Substitutions in a nanobody directed at a Streptomyces transcriptional regulator

Target, a Streptomyces transcriptional regulator or one domain of it: MSRCALCEAEFAPAPRGRPSRFCSDRCRKARHQRERTLRAQVERYNRLARLNPEPYSSMWASMAADAQADLSKLS

Starting binder, a 124-residue nanobody: QVQLQESGGGLVQAGGSLKLSCTASGLISEFDILGWFRQIARKKREFVASIDVLGGSTNYLDSVKGRFIISRDDAKNTLYLQMNSLKPEDTAVYYCAALGIYDPGPPFDFKVYWGQGTQVTVSS

Co-folded model of the target and the binder:
């Protein structure tokens, strides 16, 4: 039995071919979309942190760090 | 023009709890970010907690994570900060803020509305 890289559900791997990390095409596509969204958020919030003074810079940096942590969990 | 007003501050012993409220003259649901900031005496105002209005994600200053909980009630048009396990170093004037973000094109700005502040004093 395998475990889906997105939803963590157990699934039976295909008897032939390359082993899949995902229980479905839906989960595979959702994982890639989530990754793209998180990468864009990290870039946007880091940019805002660089361009703005305190106390706002720390807020933007915190939001970027949280998005980066979520992105790292997808690896 | 949006006016924000904090309430719920006061004196509390270390380890105690307080819940701050922030009411607005305009709809808080129309902003991009709602947040709490604080100013400790002789220091600059610092970020404490925020909510991304559309996504609902919350973010916290590291030193308050696990002790403070930001929330909102759109029906009451009110932002909250539940503060638990309070420490003397949490003593500050607490401000609510509402931010509208302008996207895209540099430089990007945001418009901020601030409350008047409410004093929280934590005694040892």
């Amino acid at each position: 039995m395998s475990r889906c890289a997105l939803c963590e559900a157990e699934f039976a791997p295909a008897p032939r071919g390359r082993p899949s990390r995902f229980c479905s095409d839906r989960c595979r596509k959702a994982r890639h979309q989530r990754e793209r969204t998180l990468r864009a958020q990290v870039e946007r919030y880091n940019r805002l942190a660089r361009l703005n003074p305190e106390p706002y810079s720390s807020m933007w940096a915190s939001m970027a760090a949280d998005a980066q942590a979520d992105l790292s969990k997808l690896s | 023009q949006v006016q924000l007003q904090e309430s719920g501050g006061g004196l509390v012993q270390a380890g105690g709890s307080l819940k701050l409220s922030c009411t607005a003259s305009g709809l808080i649901s129309e902003f991009d970010i709602l947040g709490w900031f604080r100013q400790i005496a002789r220091k600059k105002r610092e970020f404490v907690a925020s909510i991304d209005v559309l996504g609902g994600s919350t973010n916290y200053l590291d030193s308050v994570k696990g002790r403070f909980i930001i929330s909102r009630d759109d029906a009451k048009n009110t932002l909250y900060l539940q503060m638990n396990s309070l420490k003397p170093e949490d003593t500050a004037v607490y401000y609510c803020a509402a931010l509208g973000i302008y996207d895209p094109g540099p430089p990007f700005d945001f418009k901020v509305y601030w409350g008047q502040g409410t004093q929280v004093t934590v005694s040892s």

The site was a largely helical stretch of the target, with a hydrophobic patch (P55, Y56, M59, W60, M63) flanked by polar and charged residues. The binder met it with all three CDR loops and framework residues F37, F47 and W114. All structures and binding effects were computed, and none was tested experimentally.

Numbering is sequential along each chain. Substituted residues belong to the binder and their contact partners to the target. Each mutant was built on the best design so far, called the reference.

1. D103Y and F108Y changed CDR3, where D103 had no stable partner and F108 lay against R47. The models suggested a binder about as potent as the reference, which was kept. Y103 hydrogen-bonded to R44 while Y108 left the target, so gain and loss may have cancelled.

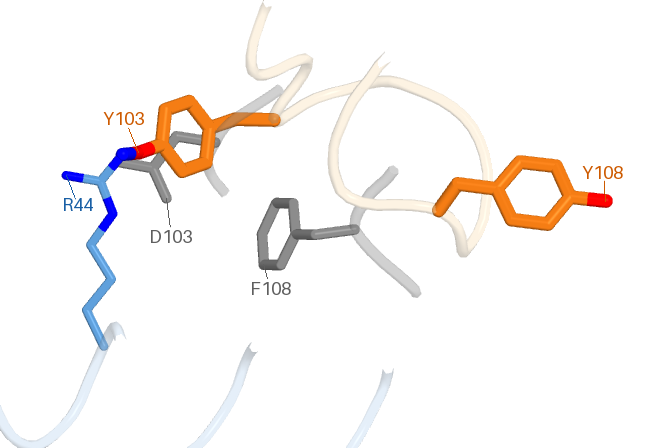
F108Y and D103Y near target R44, overlaid on the new pose, with old side chains gray, new ones orange and target residues blue. The close-ups each come from a single predicted structure, whose polar contacts are dashed; the text counts only contacts that most of the models share.

2. D52Y replaced a CDR2 aspartate that grazed Y45, and I101H a CDR3 isoleucine resting on W60. The mutant was predicted to perform worse than the reference and was dropped. It could not be placed reliably on the target, leaving no contacts to explain the result.

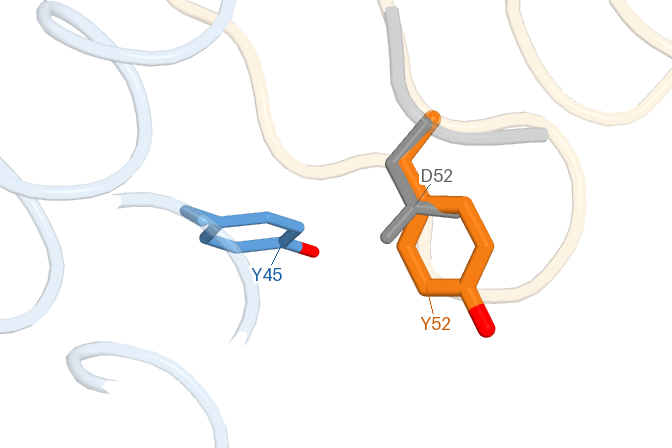
D52Y near target Y45, superimposed on the reference pose.

3. I33V shortened a CDR1 side chain touching M59, W60 and M63, and V112A a CDR3 side chain touching Y56. With both, the modelled binder gripped the target better and became the reference. The smaller residues kept those partners, while binder F37 gained M59 and L99 moved from M59 to Y56. Trimming may have let neighbouring residues settle onto the patch.

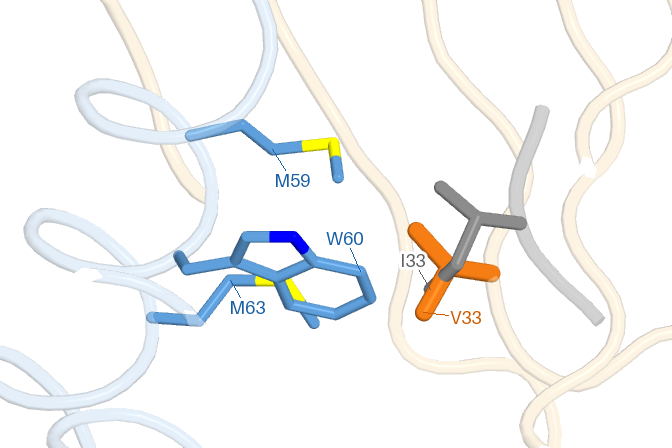
I33V with target M59, W60 and M63.

4. L99I and F108P altered CDR3, where L99 contacted Y56 and W60 and F108 now only brushed L51 and N52. The pair rendered the binder more potent in the prediction and was carried forward. I99 lay against M59 and W60, and P108 against R47 and L48. Proline may have stiffened the loop and fitted the helix more closely, although its effect was not isolated.

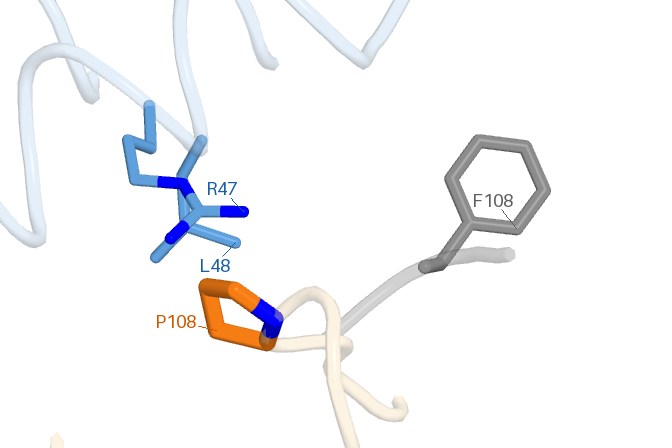
F108P with target R47 and L48, overlaid on the new pose.

5. I99P and F110M replaced CDR3 residues touching M59 and W60, and N52, Y56 and W60, respectively. The mutant performed far worse in the models and was discarded. The binder shifted, bringing P99 against Y56 and M59 and M110 against P53 and Y56. Both had left W60, a loss that a new salt bridge from binder D32 to R44 apparently could not offset.

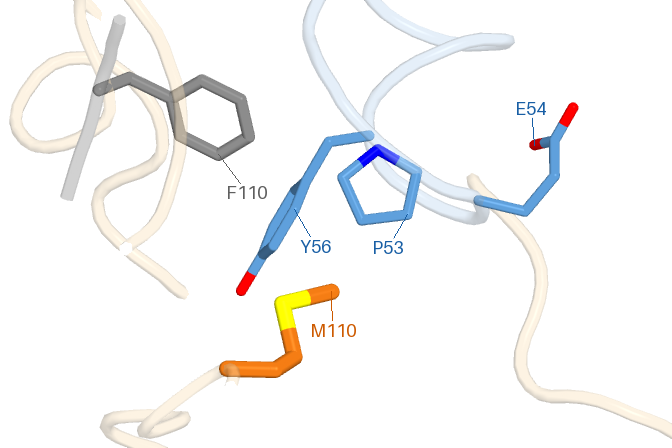
F110M with target P53, E54 and Y56, overlaid on the new pose.

6. S50Q, I101R and D103G were combined. S50 had touched M59, I101 had touched R44 and W60, and D103 had formed a salt bridge with R44. The predicted grip was far worse, so the reference stood. No dependable pose emerged, but adding a positive charge near R44 while removing its acidic partner could have been repulsive.

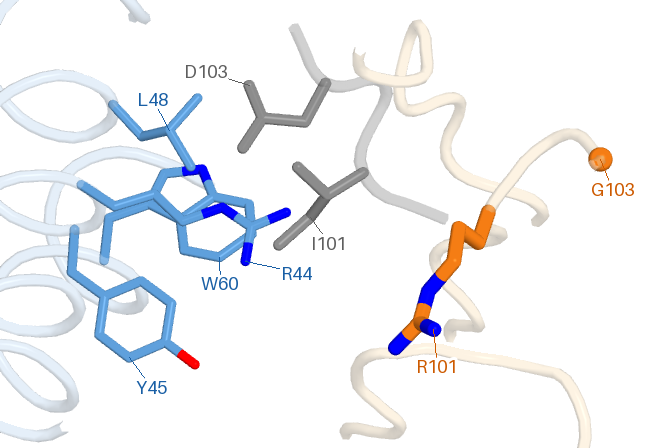
I101R and D103G with target R44, Y45, L48 and W60, superimposed on the reference pose.

7. D52Y and I101H were applied again, with D52 now hydrogen-bonded to Y45 and touching M63, and I101 against R44 and W60. Predicted potency fell far below the reference, which was retained. Y52 kept only M63, H101 had no lasting contact, and binder P108 left R47 and L48. The more polar histidine may have loosened CDR3, though Y52 could share the blame.

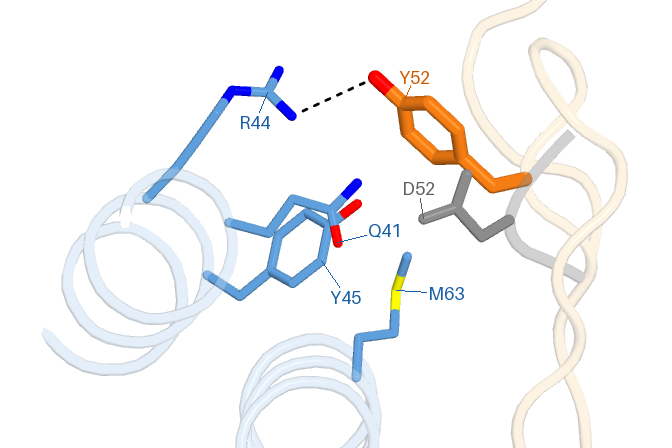
D52Y with target Q41, R44, Y45 and M63.

8. D52P, N59S and P106G were combined. In CDR2, D52 had engaged Y45 and M63, and N59 had touched S62, M63 and D66; P106 in CDR3 had no regular partner. The mutant was predicted to outperform the reference and replaced it. P52 kept M63, S59 hydrogen-bonded to D66, and G106 stayed clear of the target. Binder S57 also gained a hydrogen bond to D70, I101 reached L48 and P108 reached R44. Compact CDR2 residues may have allowed a closer approach, but no single substitution could be credited.

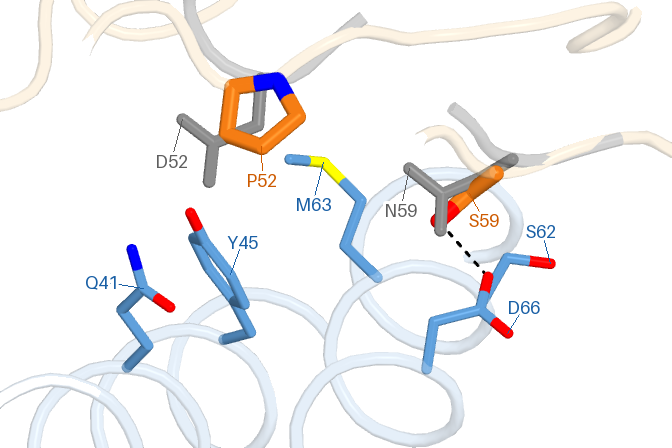
N59S and D52P with target Y45, S62, M63 and D66.

9. G55S and S59R changed CDR2, where the G55 backbone hydrogen-bonded to Q41 and S59 touched S62 and M63 while bonding to D66. The modelled grip was far worse, and neither was kept. R59 formed a salt bridge with D66 but left M63, and both the Q41 bond and the bond from binder S57 to D70 disappeared. Arginine may have been too bulky, or the turn may have needed glycine's flexibility.

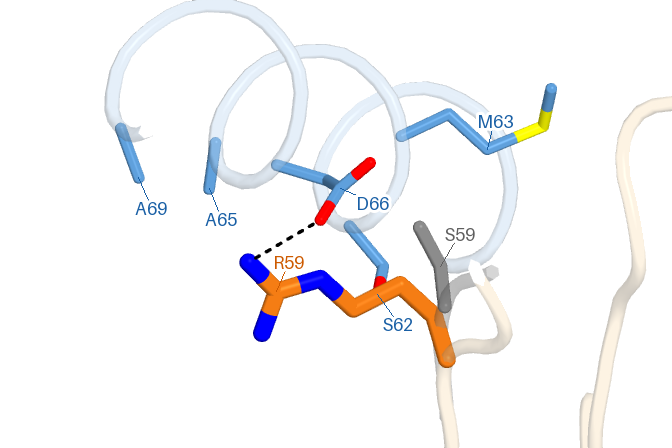
S59R with target S62, M63 and D66.

10. S59D replaced the serine bonded to D66, and I101E the isoleucine touching R44, L48 and W60. The binder was predicted to be far less potent, and the reference remained. D59 hydrogen-bonded to S62 but sat near the like-charged D66. E101 formed a salt bridge with R44 but placed a charge against L48 and W60. Either mismatch could have outweighed the new bonds.

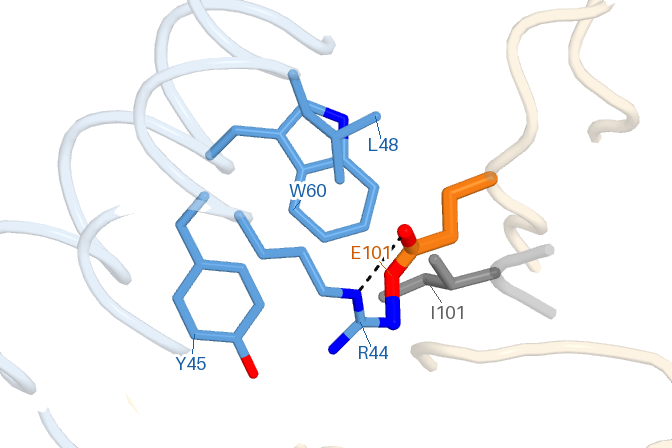
I101E with target R44, L48 and W60.

11. S59F, P107Y and P108Q were combined. S59 had bonded to D66, P107 had touched L51, and P108 had touched R44, R47 and L48. Computed performance was far worse, and the mutant was set aside. F59 met M63 and D66 without a hydrogen bond, while Y107 and Q108 both detached. Removing two prolines may have relaxed the loop away from the helix.

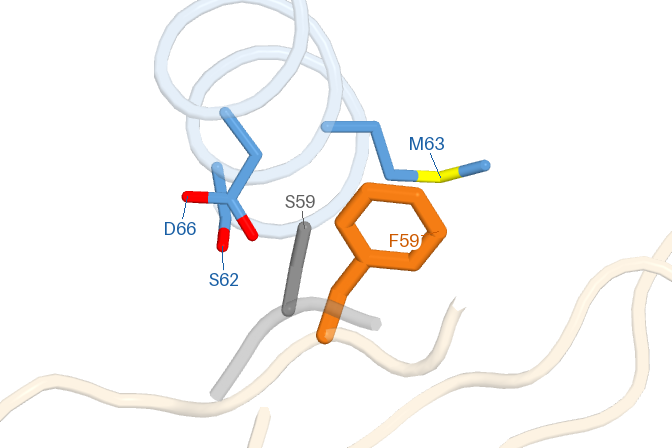
S59F with target S62, M63 and D66.

12. D109I and F110I changed CDR3, where D109 skimmed L48 and F110 contacted N52, Y56 and W60. The predicted grip was about the same, and the reference was kept. I109 had no persistent partner, and I110 retained N52 and Y56 but not W60. An aromatic ring at 110 therefore seemed dispensable.

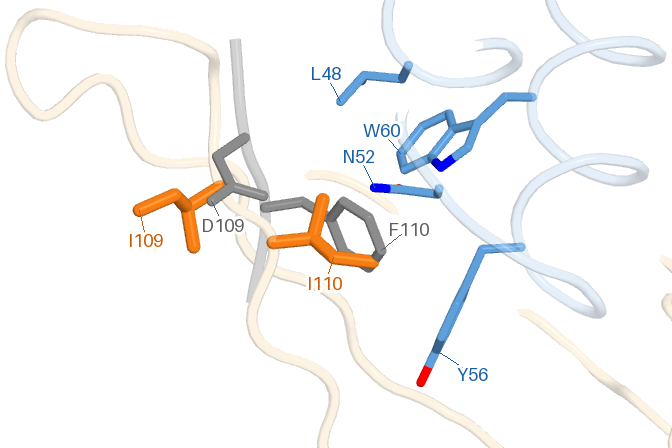
F110I and D109I with target L48, N52, Y56 and W60.

13. P107D replaced the proline touching L51, and F110L the ring against N52, Y56 and W60. Modelled potency roughly matched the reference, which stayed. L110 kept all three partners, suggesting that leucine could stand in for phenylalanine. D107 kept L51 and added a salt bridge to R47, perhaps too exposed to contribute much.

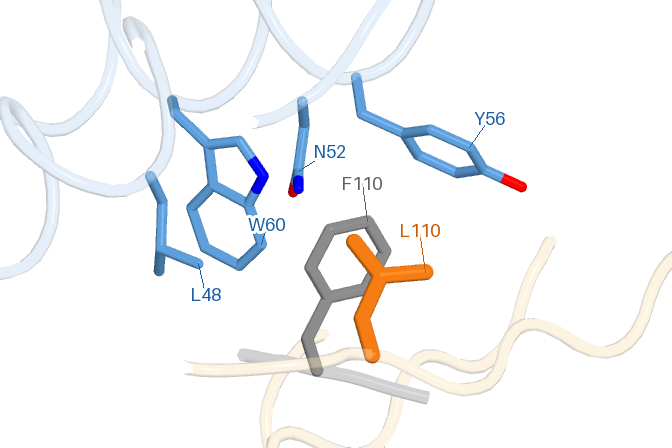
F110L with target N52, Y56 and W60.

14. I101Y, P107N and F110L were combined. I101 had touched R44, L48 and W60, P107 had touched L51, and F110 had touched N52, Y56 and W60. The mutant was predicted to perform on par with the reference and was not adopted. Y101 kept all three partners and hydrogen-bonded to R44, possibly compensating as N107 disengaged and L110 retained only Y56.

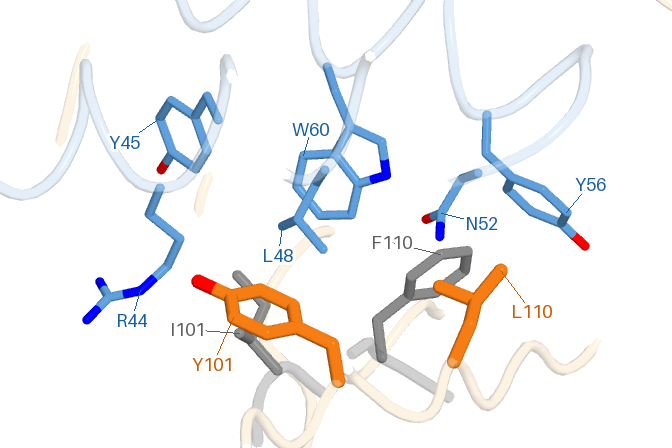
I101Y and F110L with target R44, L48, Y56 and W60.

15. I99Y and F110Y replaced two residues that shared W60, with I99 also touching M59 and F110 touching N52 and Y56. The modelled binder gripped worse, leaving the reference in place. Y99 contacted Y56 and M59, Y110 moved to L48, and binder I101 lost R44, L48 and W60. The larger, more polar side chains probably displaced CDR3 from W60.

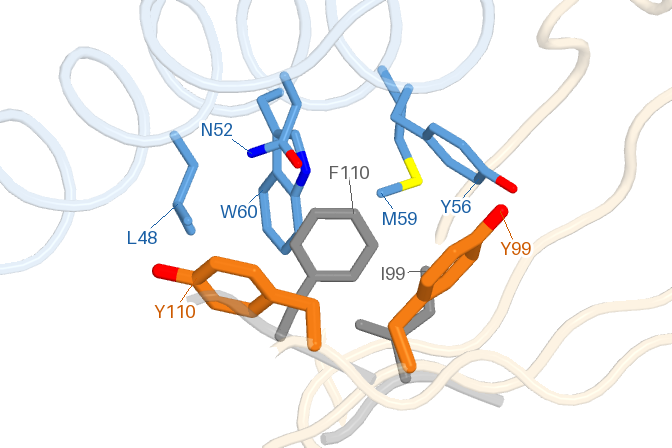
F110Y and I99Y with target L48, Y56, M59 and W60.

16. V33M lengthened the CDR1 residue touching W60 and M63, and P108I replaced the proline against R44, R47 and L48. Predicted potency was lower, and both were rejected. M33 traded W60 for Y45. I108 kept its partners, but binder I101 lost L48 and P107 lost L51. Added bulk or reduced loop rigidity may have disturbed the fit.

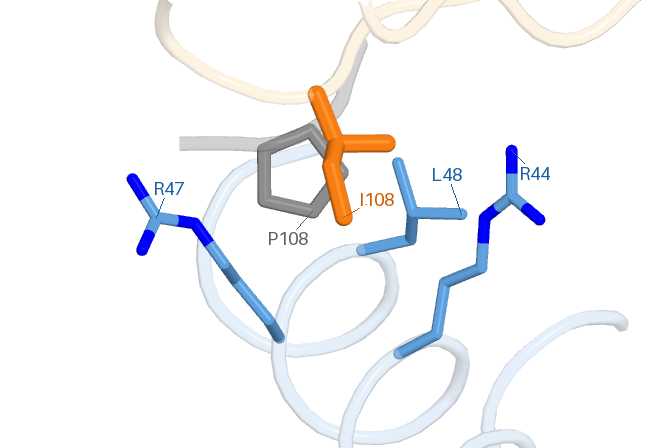
P108I with target R44, R47 and L48.

17. P52V replaced the proline touching M63, and D109Y the aspartate at the edge of L48. Computed performance was on par with the reference, which was retained. V52 only grazed Y45 and M63, and Y109 remained marginal to L48. The bond from binder S57 to D70 vanished, suggesting that it was not essential.

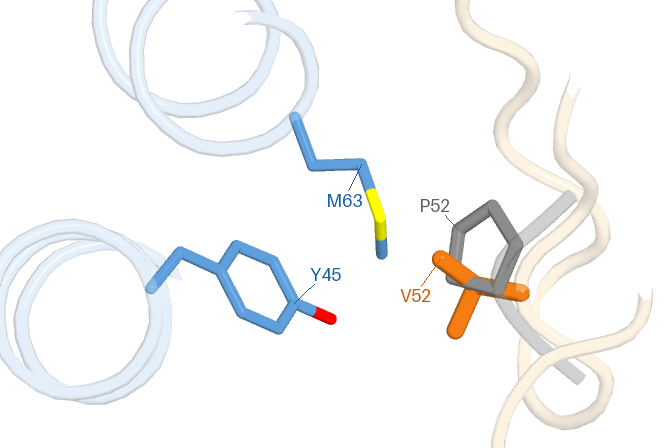
P52V with target Y45 and M63.

The best design was mutant 8, carrying I33V, D52P, N59S, L99I, P106G, F108P and V112A. It was predicted to bind far better than the starting nanobody, with moderate confidence in the modelled interface.

Final sequence: QVQLQESGGGLVQAGGSLKLSCTASGLISEFDVLGWFRQIARKKREFVASIPVLGGSTSYLDSVKGRFIISRDDAKNTLYLQMNSLKPEDTAVYYCAAIGIYDPGGPPDFKAYWGQGTQVTVSS

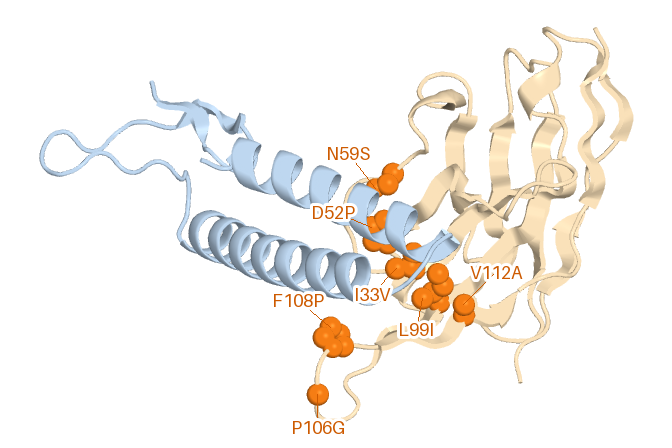
The final complex, with the target pale blue, the binder pale orange and side chains that differ from the start as orange spheres.

The predictions favored close hydrophobic coverage of target Y56, M59, W60 and M63. Binder V33, I99, I101, F110 and A112 supplied much of it, supported by framework F37, F47 and W114, the last hydrogen-bonded to Y56. Position 101 suited isoleucine or tyrosine, and 110 suited phenylalanine, leucine or isoleucine. Proline at 108 fitted against target R44, R47 and L48. In CDR2, the models favored a compact residue at 52, glycine at 55 beside target Q41, and a small, neutral hydrogen-bond donor at 59 facing target D66. Positions 107 and 109 were more permissive.

Because substitutions always came in groups, the cautions are inferences. The predictions argued against charged or bulky residues at 59, charged residues or histidine at 101, proline or tyrosine at 99, methionine or tyrosine at 110, tyrosine at 52 and methionine at 33. No mutant that added a salt bridge improved predicted binding, so preserving the hydrophobic fit appeared to matter more than pairing charges.